# Designing a minibinder against translation initiation factor IF-3

The target was translation initiation factor IF-3, a protein that helps start bacterial protein synthesis, here from the candidate phyla of Bacteria. The sequence used may represent a single domain.

Target sequence: MAVNEEIKAKKVRLIDAQGKQMGIFTREKALEIAQNEGLDLVEVAPQANPPVCRILDYGKFKYQLEKKRKKTRKKHASNTLKEIRLSYQIGDHDLQIKVRKVQQFLKEGHRVKLSIRFRGRENIYQEEGKHLLEKVVKEVEDIGKAEAAPSVSGRKMEQYLIPK

The starting binder had 74 residues: PTEDEAADILIKLWSRAMDELDLDAMQKVSALFAALFGPGQPGAPNWSPEEFKRRVRELLRKFGLERYIPIIDQ

Folding the sequences together gives this model.
Amino acid sequence: MAVNEEIKAKKVRLIDAQGKQMGIFTREKALEIAQNEGLDLVEVAPQANPPVCRILDYGKFKYQLEKKRKKTRKKHASNTLKEIRLSYQIGDHDLQIKVRKVQQFLKEGHRVKLSIRFRGRENIYQEEGKHLLEKVVKEVEDIGKAEAAPSVSGRKMEQYLIPK
Amino acid sequence: PTEDEAADILIKLWSRAMDELDLDAMQKVSALFAALFGPGQPGAPNWSPEEFKRRVRELLRKFGLERYIPIIDQ
Repeated sequence: MAVNEEIKAKKVRLIDAQGKQMGIFTREKALEIAQNEGLDLVEVAPQANPPVCRILDYGKFKYQLEKKRKKTRKKHASNTLKEIRLSYQIGDHDLQIKVRKVQQFLKEGHRVKLSIRFRGRENIYQEEGKHLLEKVVKEVEDIGKAEAAPSVSGRKMEQYLIPK
Repeated sequence: PTEDEAADILIKLWSRAMDELDLDAMQKVSALFAALFGPGQPGAPNWSPEEFKRRVRELLRKFGLERYIPIIDQ
């Protein structure tokens, strides 16, 4: 987020410290208002037209965000990584069993590694593997999300899920 | 809705995300501002208040922020 003199827009939509919209001001006037209150001008929506800025104590805001991030990191550090192995040939019944385990681990706050291993001729089935992983991600999307797209390394396809 | 009325709705959403200290939600609501008030996006002032709210609800659902939908009417 751009703060104070980092804000480049000529005009901004200003929100006061209490969250009330004050209207459209020049950047210079908005800065003056923030300075008169002993606060900072923060660009909260830079791509709006005009950009939206809010008056707040940026140091306090950053401190509170970092304090919350430390609590979240500690929670994730205490949770283990669980691995669920899938066959690209998995039947629907066995797939549902695996999905329920993925759901359980995500509800418990664990990271989940989905892995598919291919044998030699199975390299032509990488699209089936991607489809299978997409199906699992979709079935758990209410409680988890993919960290990234599936990765392929040698004869393995892997994807990591984290709790929402 | 007027431009100011539309902005007030989005400001309420952003303020709730800030109160929750939910950085992901704050970024997503900032994306709503860009989608509805960005350069070359003249559509928001042309909508009725109810159509604007419907569009905001649709975007909130797409972003996984359904919990914020009741705030629109506050």

The site on the target combined strand residues (Arg13, Ile15, Val44, Ala45, Val52, Arg54, Leu56), helical residues (Phe61, Gln64, Leu65, Lys68) and loop residues (Met1, Gly19, Gln21, Gln47, Ala48, Asn49). The binder met it with two helices and the loop between them.

All structures and binding effects described here were computed, and none was measured. Each candidate carried one or two replacements in the binder and was compared with its parent, the best design up to that point.

## E3V/L21N

E3V/L21N greatly reduced predicted binding. In the parent, binder Glu3 formed a salt bridge with target Arg13, while binder Leu21 lay against target Gln64 and Leu65 and hydrogen-bonded through its backbone to Lys68. The candidate could not be placed reliably on the target. Losing either the charge or the hydrophobic side chain could have mattered, and the starting design remained the parent.

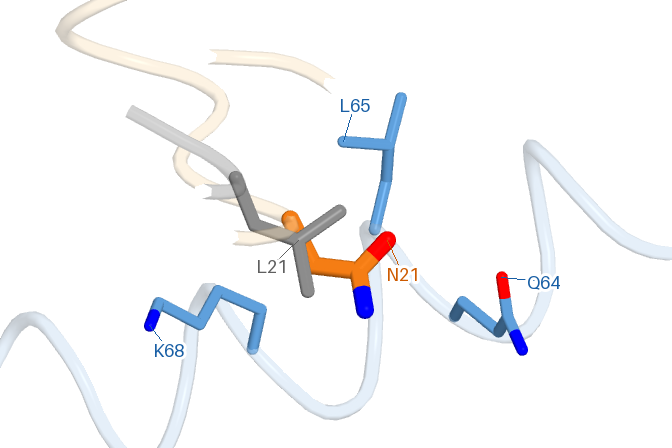
L21N is shown near target Gln64, Leu65 and Lys68, with the old side chain gray, the new one orange and target residues blue. Throughout, dashed lines are the polar contacts of just the one model drawn; the text follows the consensus of the predictions, so the two can differ.

## A34S

With A34S, predicted binding was essentially unchanged. In helix 2, binder Ala34 had rested on target Gln47, whereas serine only grazed Gln47 and Ala48. The small hydroxyl appeared to be tolerated without adding anything, and alanine stayed.

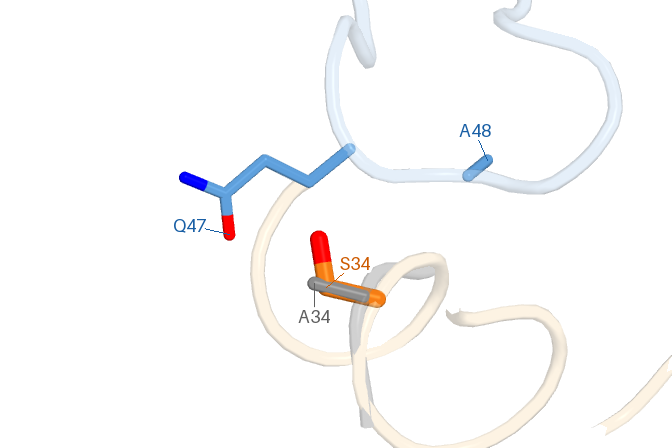
A34S is shown with target Gln47 and Ala48.

## S15H

S15H was computed to be unfavorable. Binder Ser15, in helix 1, hydrogen-bonded to target Arg54. Histidine kept that bond and added contact with target Gly19, so the contacts did not explain the decline. The ring may have been awkward to accommodate, and it was not kept.

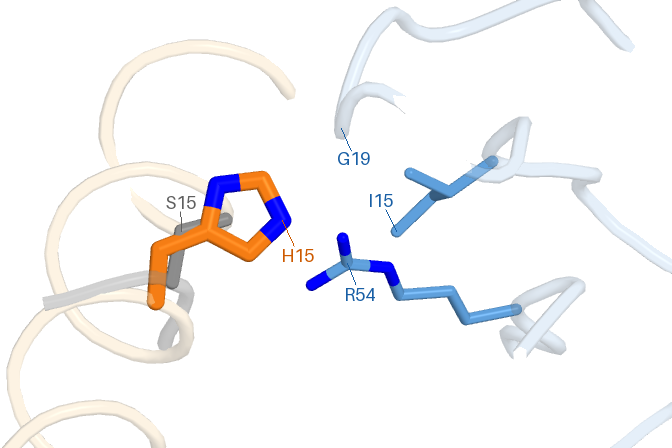
S15H is shown with target Ile15, Gly19 and Arg54.

## L21M

Predicted binding stayed about level with L21M. Methionine in the binder's loop preserved leucine's packing on target Gln64 and Leu65 and reached Phe61, although the backbone bond to Lys68 disappeared. One sizable hydrophobic side chain could apparently substitute for another. The parent retained leucine.

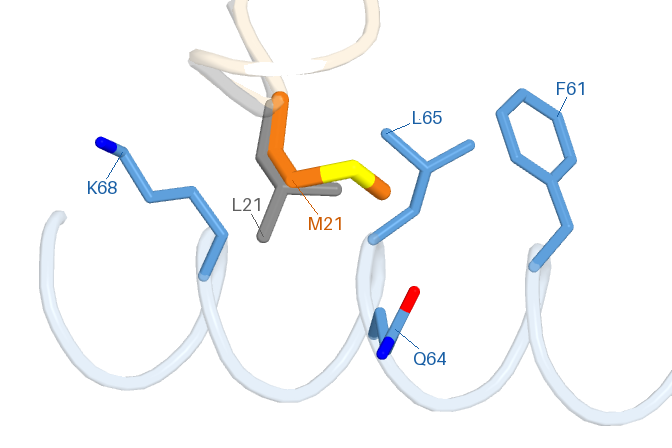
L21M is shown with target Phe61, Gln64, Leu65 and Lys68.

## E20A

E20A made no appreciable difference to predicted binding. Binder Glu20, at the end of helix 1, bonded to target Lys68 through its backbone, and alanine did the same. The acidic side chain therefore seemed dispensable, though the replacement was not adopted.

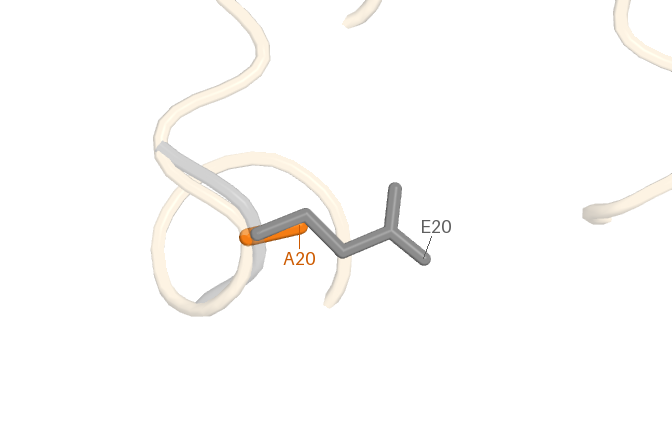
E20A is shown, with no target residue near enough to be drawn.

## L21G

Predicted binding was reduced by L21G, and Leu21 stayed. Glycine only brushed target Leu65 and Lys68. Nearby, binder Met18 lost contact with target Arg54 and Leu56, binder Trp14 gained contact with target Phe61, and a backbone bond to Lys68 shifted from binder Glu20 to Asp19. Together with the methionine result, this suggested that hydrophobic bulk at position 21 steadied the loop against the target helix.

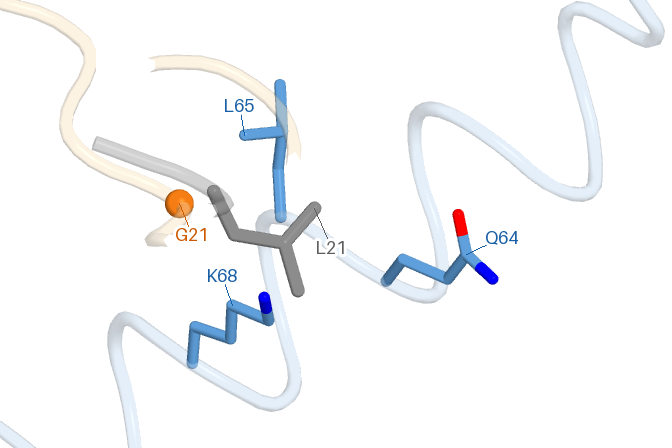
L21G is shown with target Gln64, Leu65 and Lys68.

## F33S

The computed effect of F33S was unfavorable. Binder Phe33, in helix 2, covered target Ala45 and Val52, while serine made only faint contact with Ala48. Backbone bonds from binder Asp4 to target Gln21 and from binder Phe37 to target Asn49 also vanished. The ring probably helped seat the binder on this nonpolar patch, and it was retained.

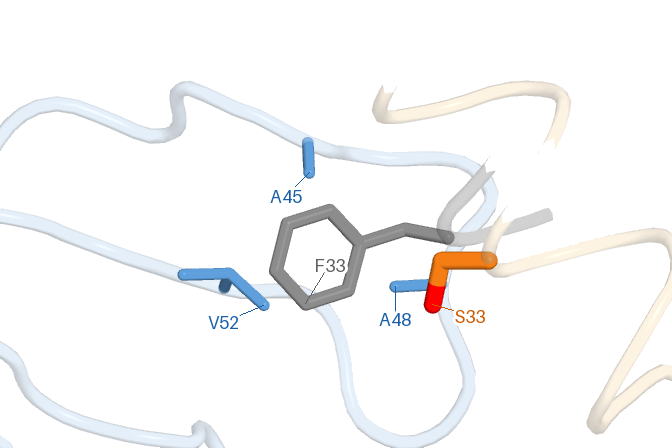
F33S is shown with target Ala45, Ala48 and Val52.

## I11F

I11F reduced predicted binding and was set aside. Binder Ile11, in helix 1, fitted against target Ile15 and Gln21. With phenylalanine, no dependable binding arrangement emerged. The ring may have been too large for that space, but there were no reliable contacts to confirm this.

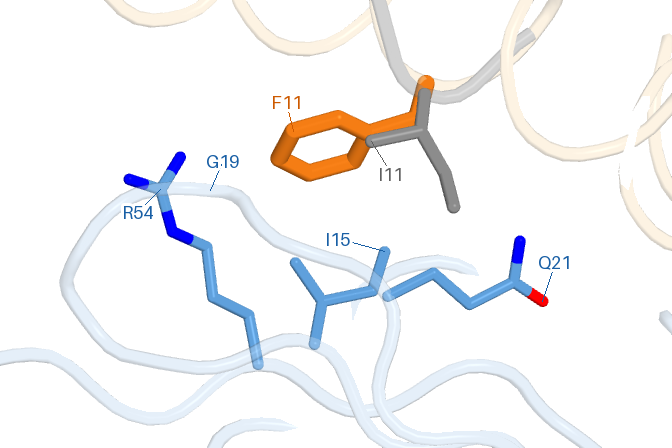
I11F is shown with target Ile15, Gly19, Gln21 and Arg54.

## S30A

S30A improved predicted binding. Binder Ser30, in helix 2, had hydrogen-bonded to the backbone of target Val44 and touched Ala45. Alanine kept only the Ala45 contact. It favors helices and has no hydroxyl to strip of water, which may have outweighed the lost bond. This candidate became the parent.

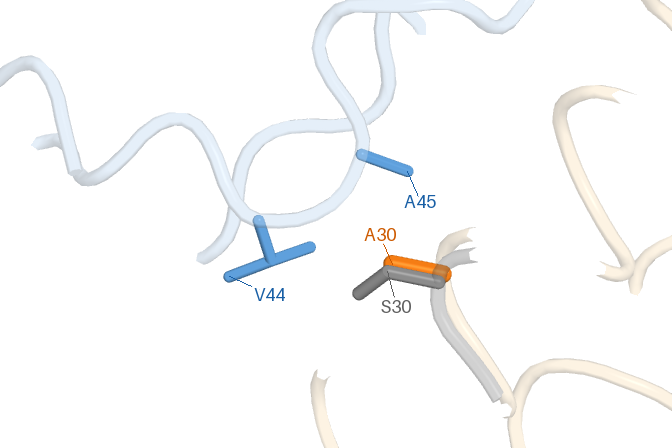
S30A is shown with target Val44 and Ala45.

## E3F/G38N

E3F/G38N was computed to be strongly unfavorable, and neither replacement was kept. Binder Phe3 lay against target Arg13 but could not form glutamate's salt bridge. Binder Gly38, in a loop, had skimmed target Gln47 and Asn49, whereas asparagine held no stable contact. Binder Ala7, Met18 and Phe37 also lost interactions with target Arg13, Arg54 and Asn49, respectively. The missing charge, the loss of glycine's backbone freedom, or both could have been responsible.

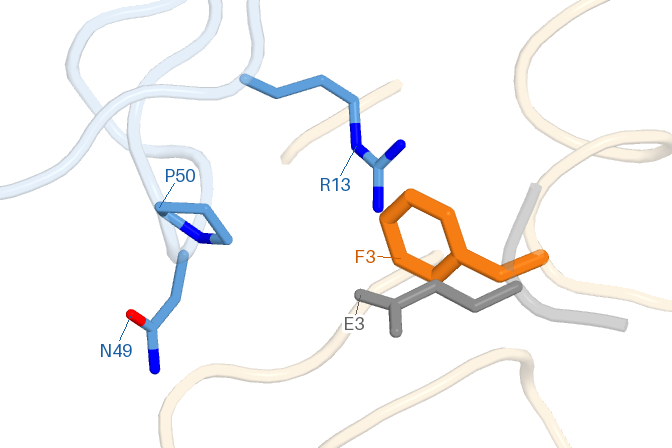
E3F is shown with target Arg13, Asn49 and Pro50.

## E20Y

E20Y left predicted binding much as it was, so Glu20 remained. Binder Tyr20 made the same backbone bond to target Lys68. Since both alanine and tyrosine were tolerated, side-chain size seemed to matter little here.

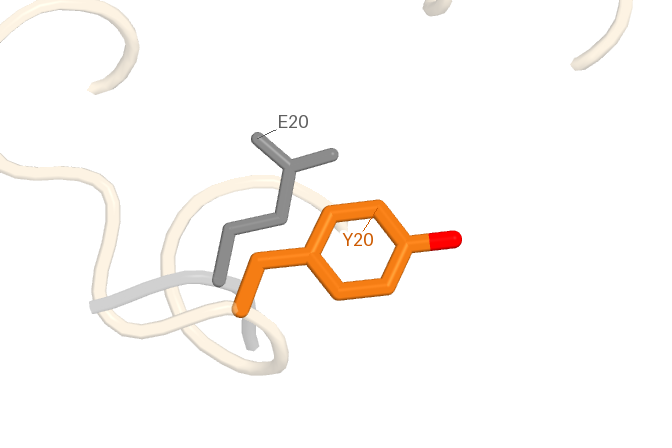
E20Y is shown without target residues, as none lies close enough.

## M18Y

M18Y was computed to be favorable and was carried forward. Like methionine, binder Tyr18 in helix 1 packed against target Arg54, Leu56 and Phe61, and binder Pro39 gained contact with target Asn49. The partners at position 18 were unchanged, but a rigid aromatic ring may have fitted better among the flat arginine head group and the hydrophobic side chains.

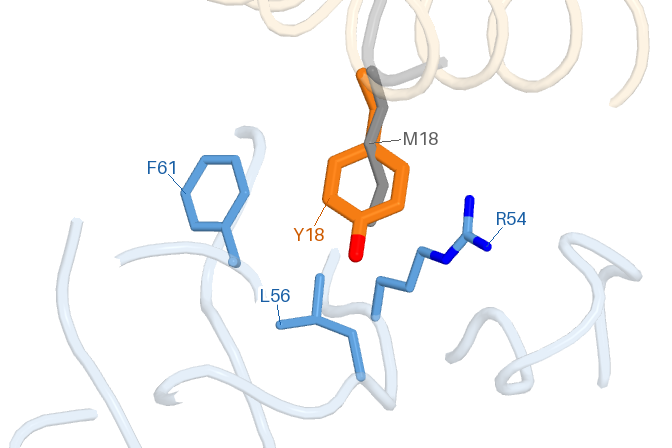
M18Y is shown with target Arg54, Leu56 and Phe61.

## M26Q

With M26Q, predicted binding was reduced. Binder Met26, in helix 2, had packed against target Phe61. Glutamine made only glancing contact with Phe61 and Met1, and binder Pro39 lost its contact with target Asn49. A polar amide was probably a poorer partner for the ring, and methionine stayed.

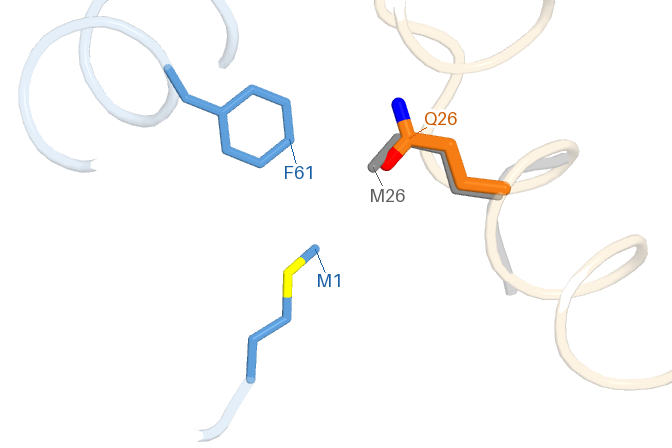
M26Q is shown with target Met1 and Phe61.

## E3D/S15N

Predicted binding improved with E3D/S15N, and both replacements entered the parent. The shorter binder Asp3 gave up the salt bridge and scarcely reached target Arg13. Binder Asn15 kept serine's bond to target Arg54 and added one to the backbone of Gly19. Contacts from binder Trp14 to target Arg54 and from binder Pro39 to target Asn49 were lost. The compact amide may have bridged its partners as histidine had not, although neither replacement was tested alone.

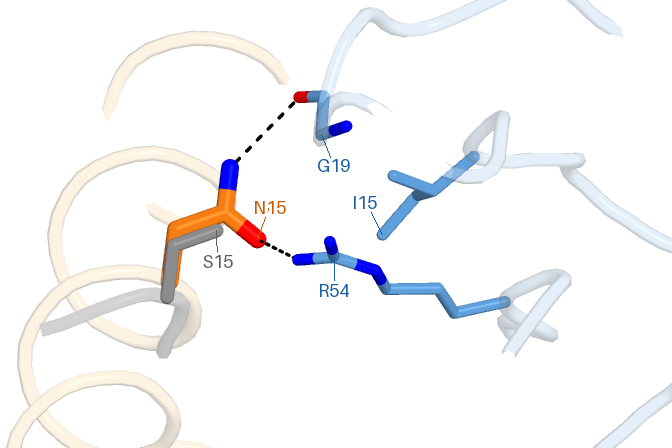
S15N is shown with target Ile15, Gly19 and Arg54.

## E20D/A30W

E20D/A30W sharply reduced predicted binding and was discarded. Binder Asp20 preserved the backbone bond to target Lys68. Where alanine had touched only target Ala45, binder Trp30 also reached Met1 and Val44 and bonded to the Val44 backbone, while binder Phe37 gained contact with target Ala48. These added contacts did not explain the decline. Given the earlier tolerance at position 20, crowding by tryptophan was the likelier cause, though it was not isolated.

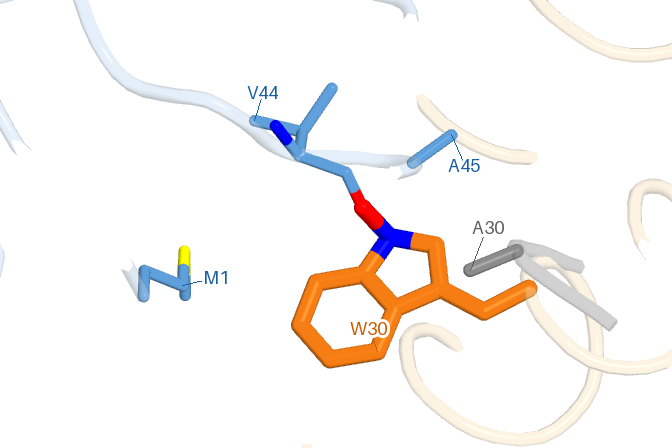
A30W is shown with target Met1, Val44 and Ala45.

## D4N

D4N was computed to be roughly neutral. In helix 1, binder Asp4's salt bridge to target Arg13 became a hydrogen bond, and the backbone bond to target Gln21 persisted. An uncharged polar partner seemed sufficient, but the parent kept aspartate.

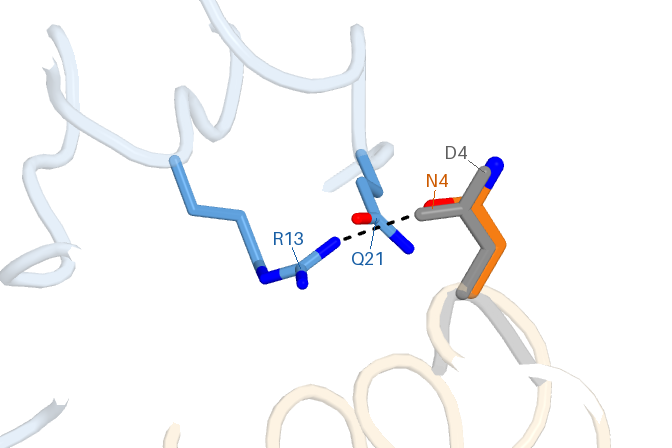
D4N is shown with target Arg13 and Gln21.

## L23W/F37M

L23W/F37M improved predicted binding, and both replacements were kept. In helix 2, binder Leu23 had hardly reached target Met1, whereas tryptophan packed against Met1, Phe61 and Leu65. Binder Met37 maintained phenylalanine's backbone bond to target Asn49, and binder Pro39 regained contact with that residue. Fuller coverage of the hydrophobic patch was a plausible explanation, but the two contributions could not be separated.

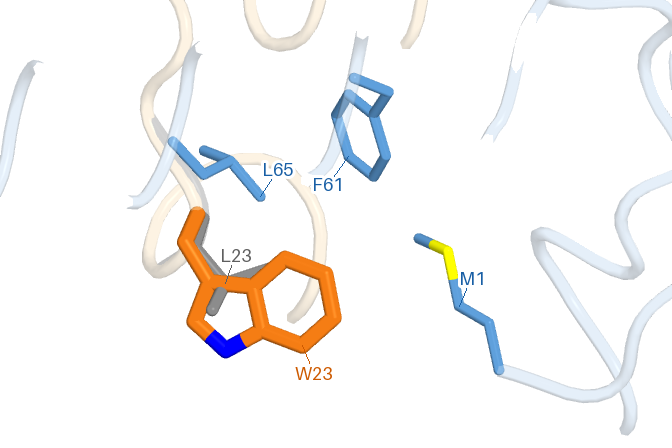
L23W is shown with target Met1, Phe61 and Leu65.

## The final design

The best design overall carried E3D/S15N/M18Y/L23W/S30A/F37M. Its predicted binding was greatly improved over the start, and its interface was modelled with confidence.

Final sequence: PTDDEAADILIKLWNRAYDELDWDAMQKVAALFAALMGPGQPGAPNWSPEEFKRRVRELLRKFGLERYIPIIDQ

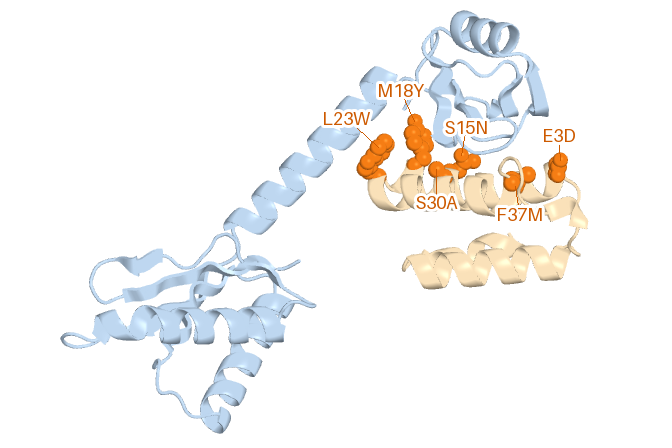
The whole final complex is shown with the target pale blue, the binder pale orange and side chains that differ from the start as orange spheres.

## What the target wanted from a binder

The predictions favored hydrophobic coverage around target Phe61 and Leu65: tyrosine at binder position 18, leucine or methionine at 21, methionine at 26 and, as part of a paired change, tryptophan at 23. Against the target's strands, they favored isoleucine at binder position 11, alanine at 30 and phenylalanine at 33.

Among polar contacts, the favored design placed binder Asn15 between target Gly19 and Arg54, and aspartate at position 4 beside target Arg13, where asparagine served about as well. Binder positions 20 and 37 bonded through the backbone, and position 20 accepted very different side chains.

The predictions argued against glycine at binder position 21, glutamine at 26, serine at 33, phenylalanine at 11 and histidine at 15. Tryptophan at 30, a hydrophobic residue at 3 and asparagine at 21 or 38 were also suspect, though each appeared only in a pair. Extra contacts alone did not ensure better predicted binding; the size and polarity of each side chain appeared to matter more.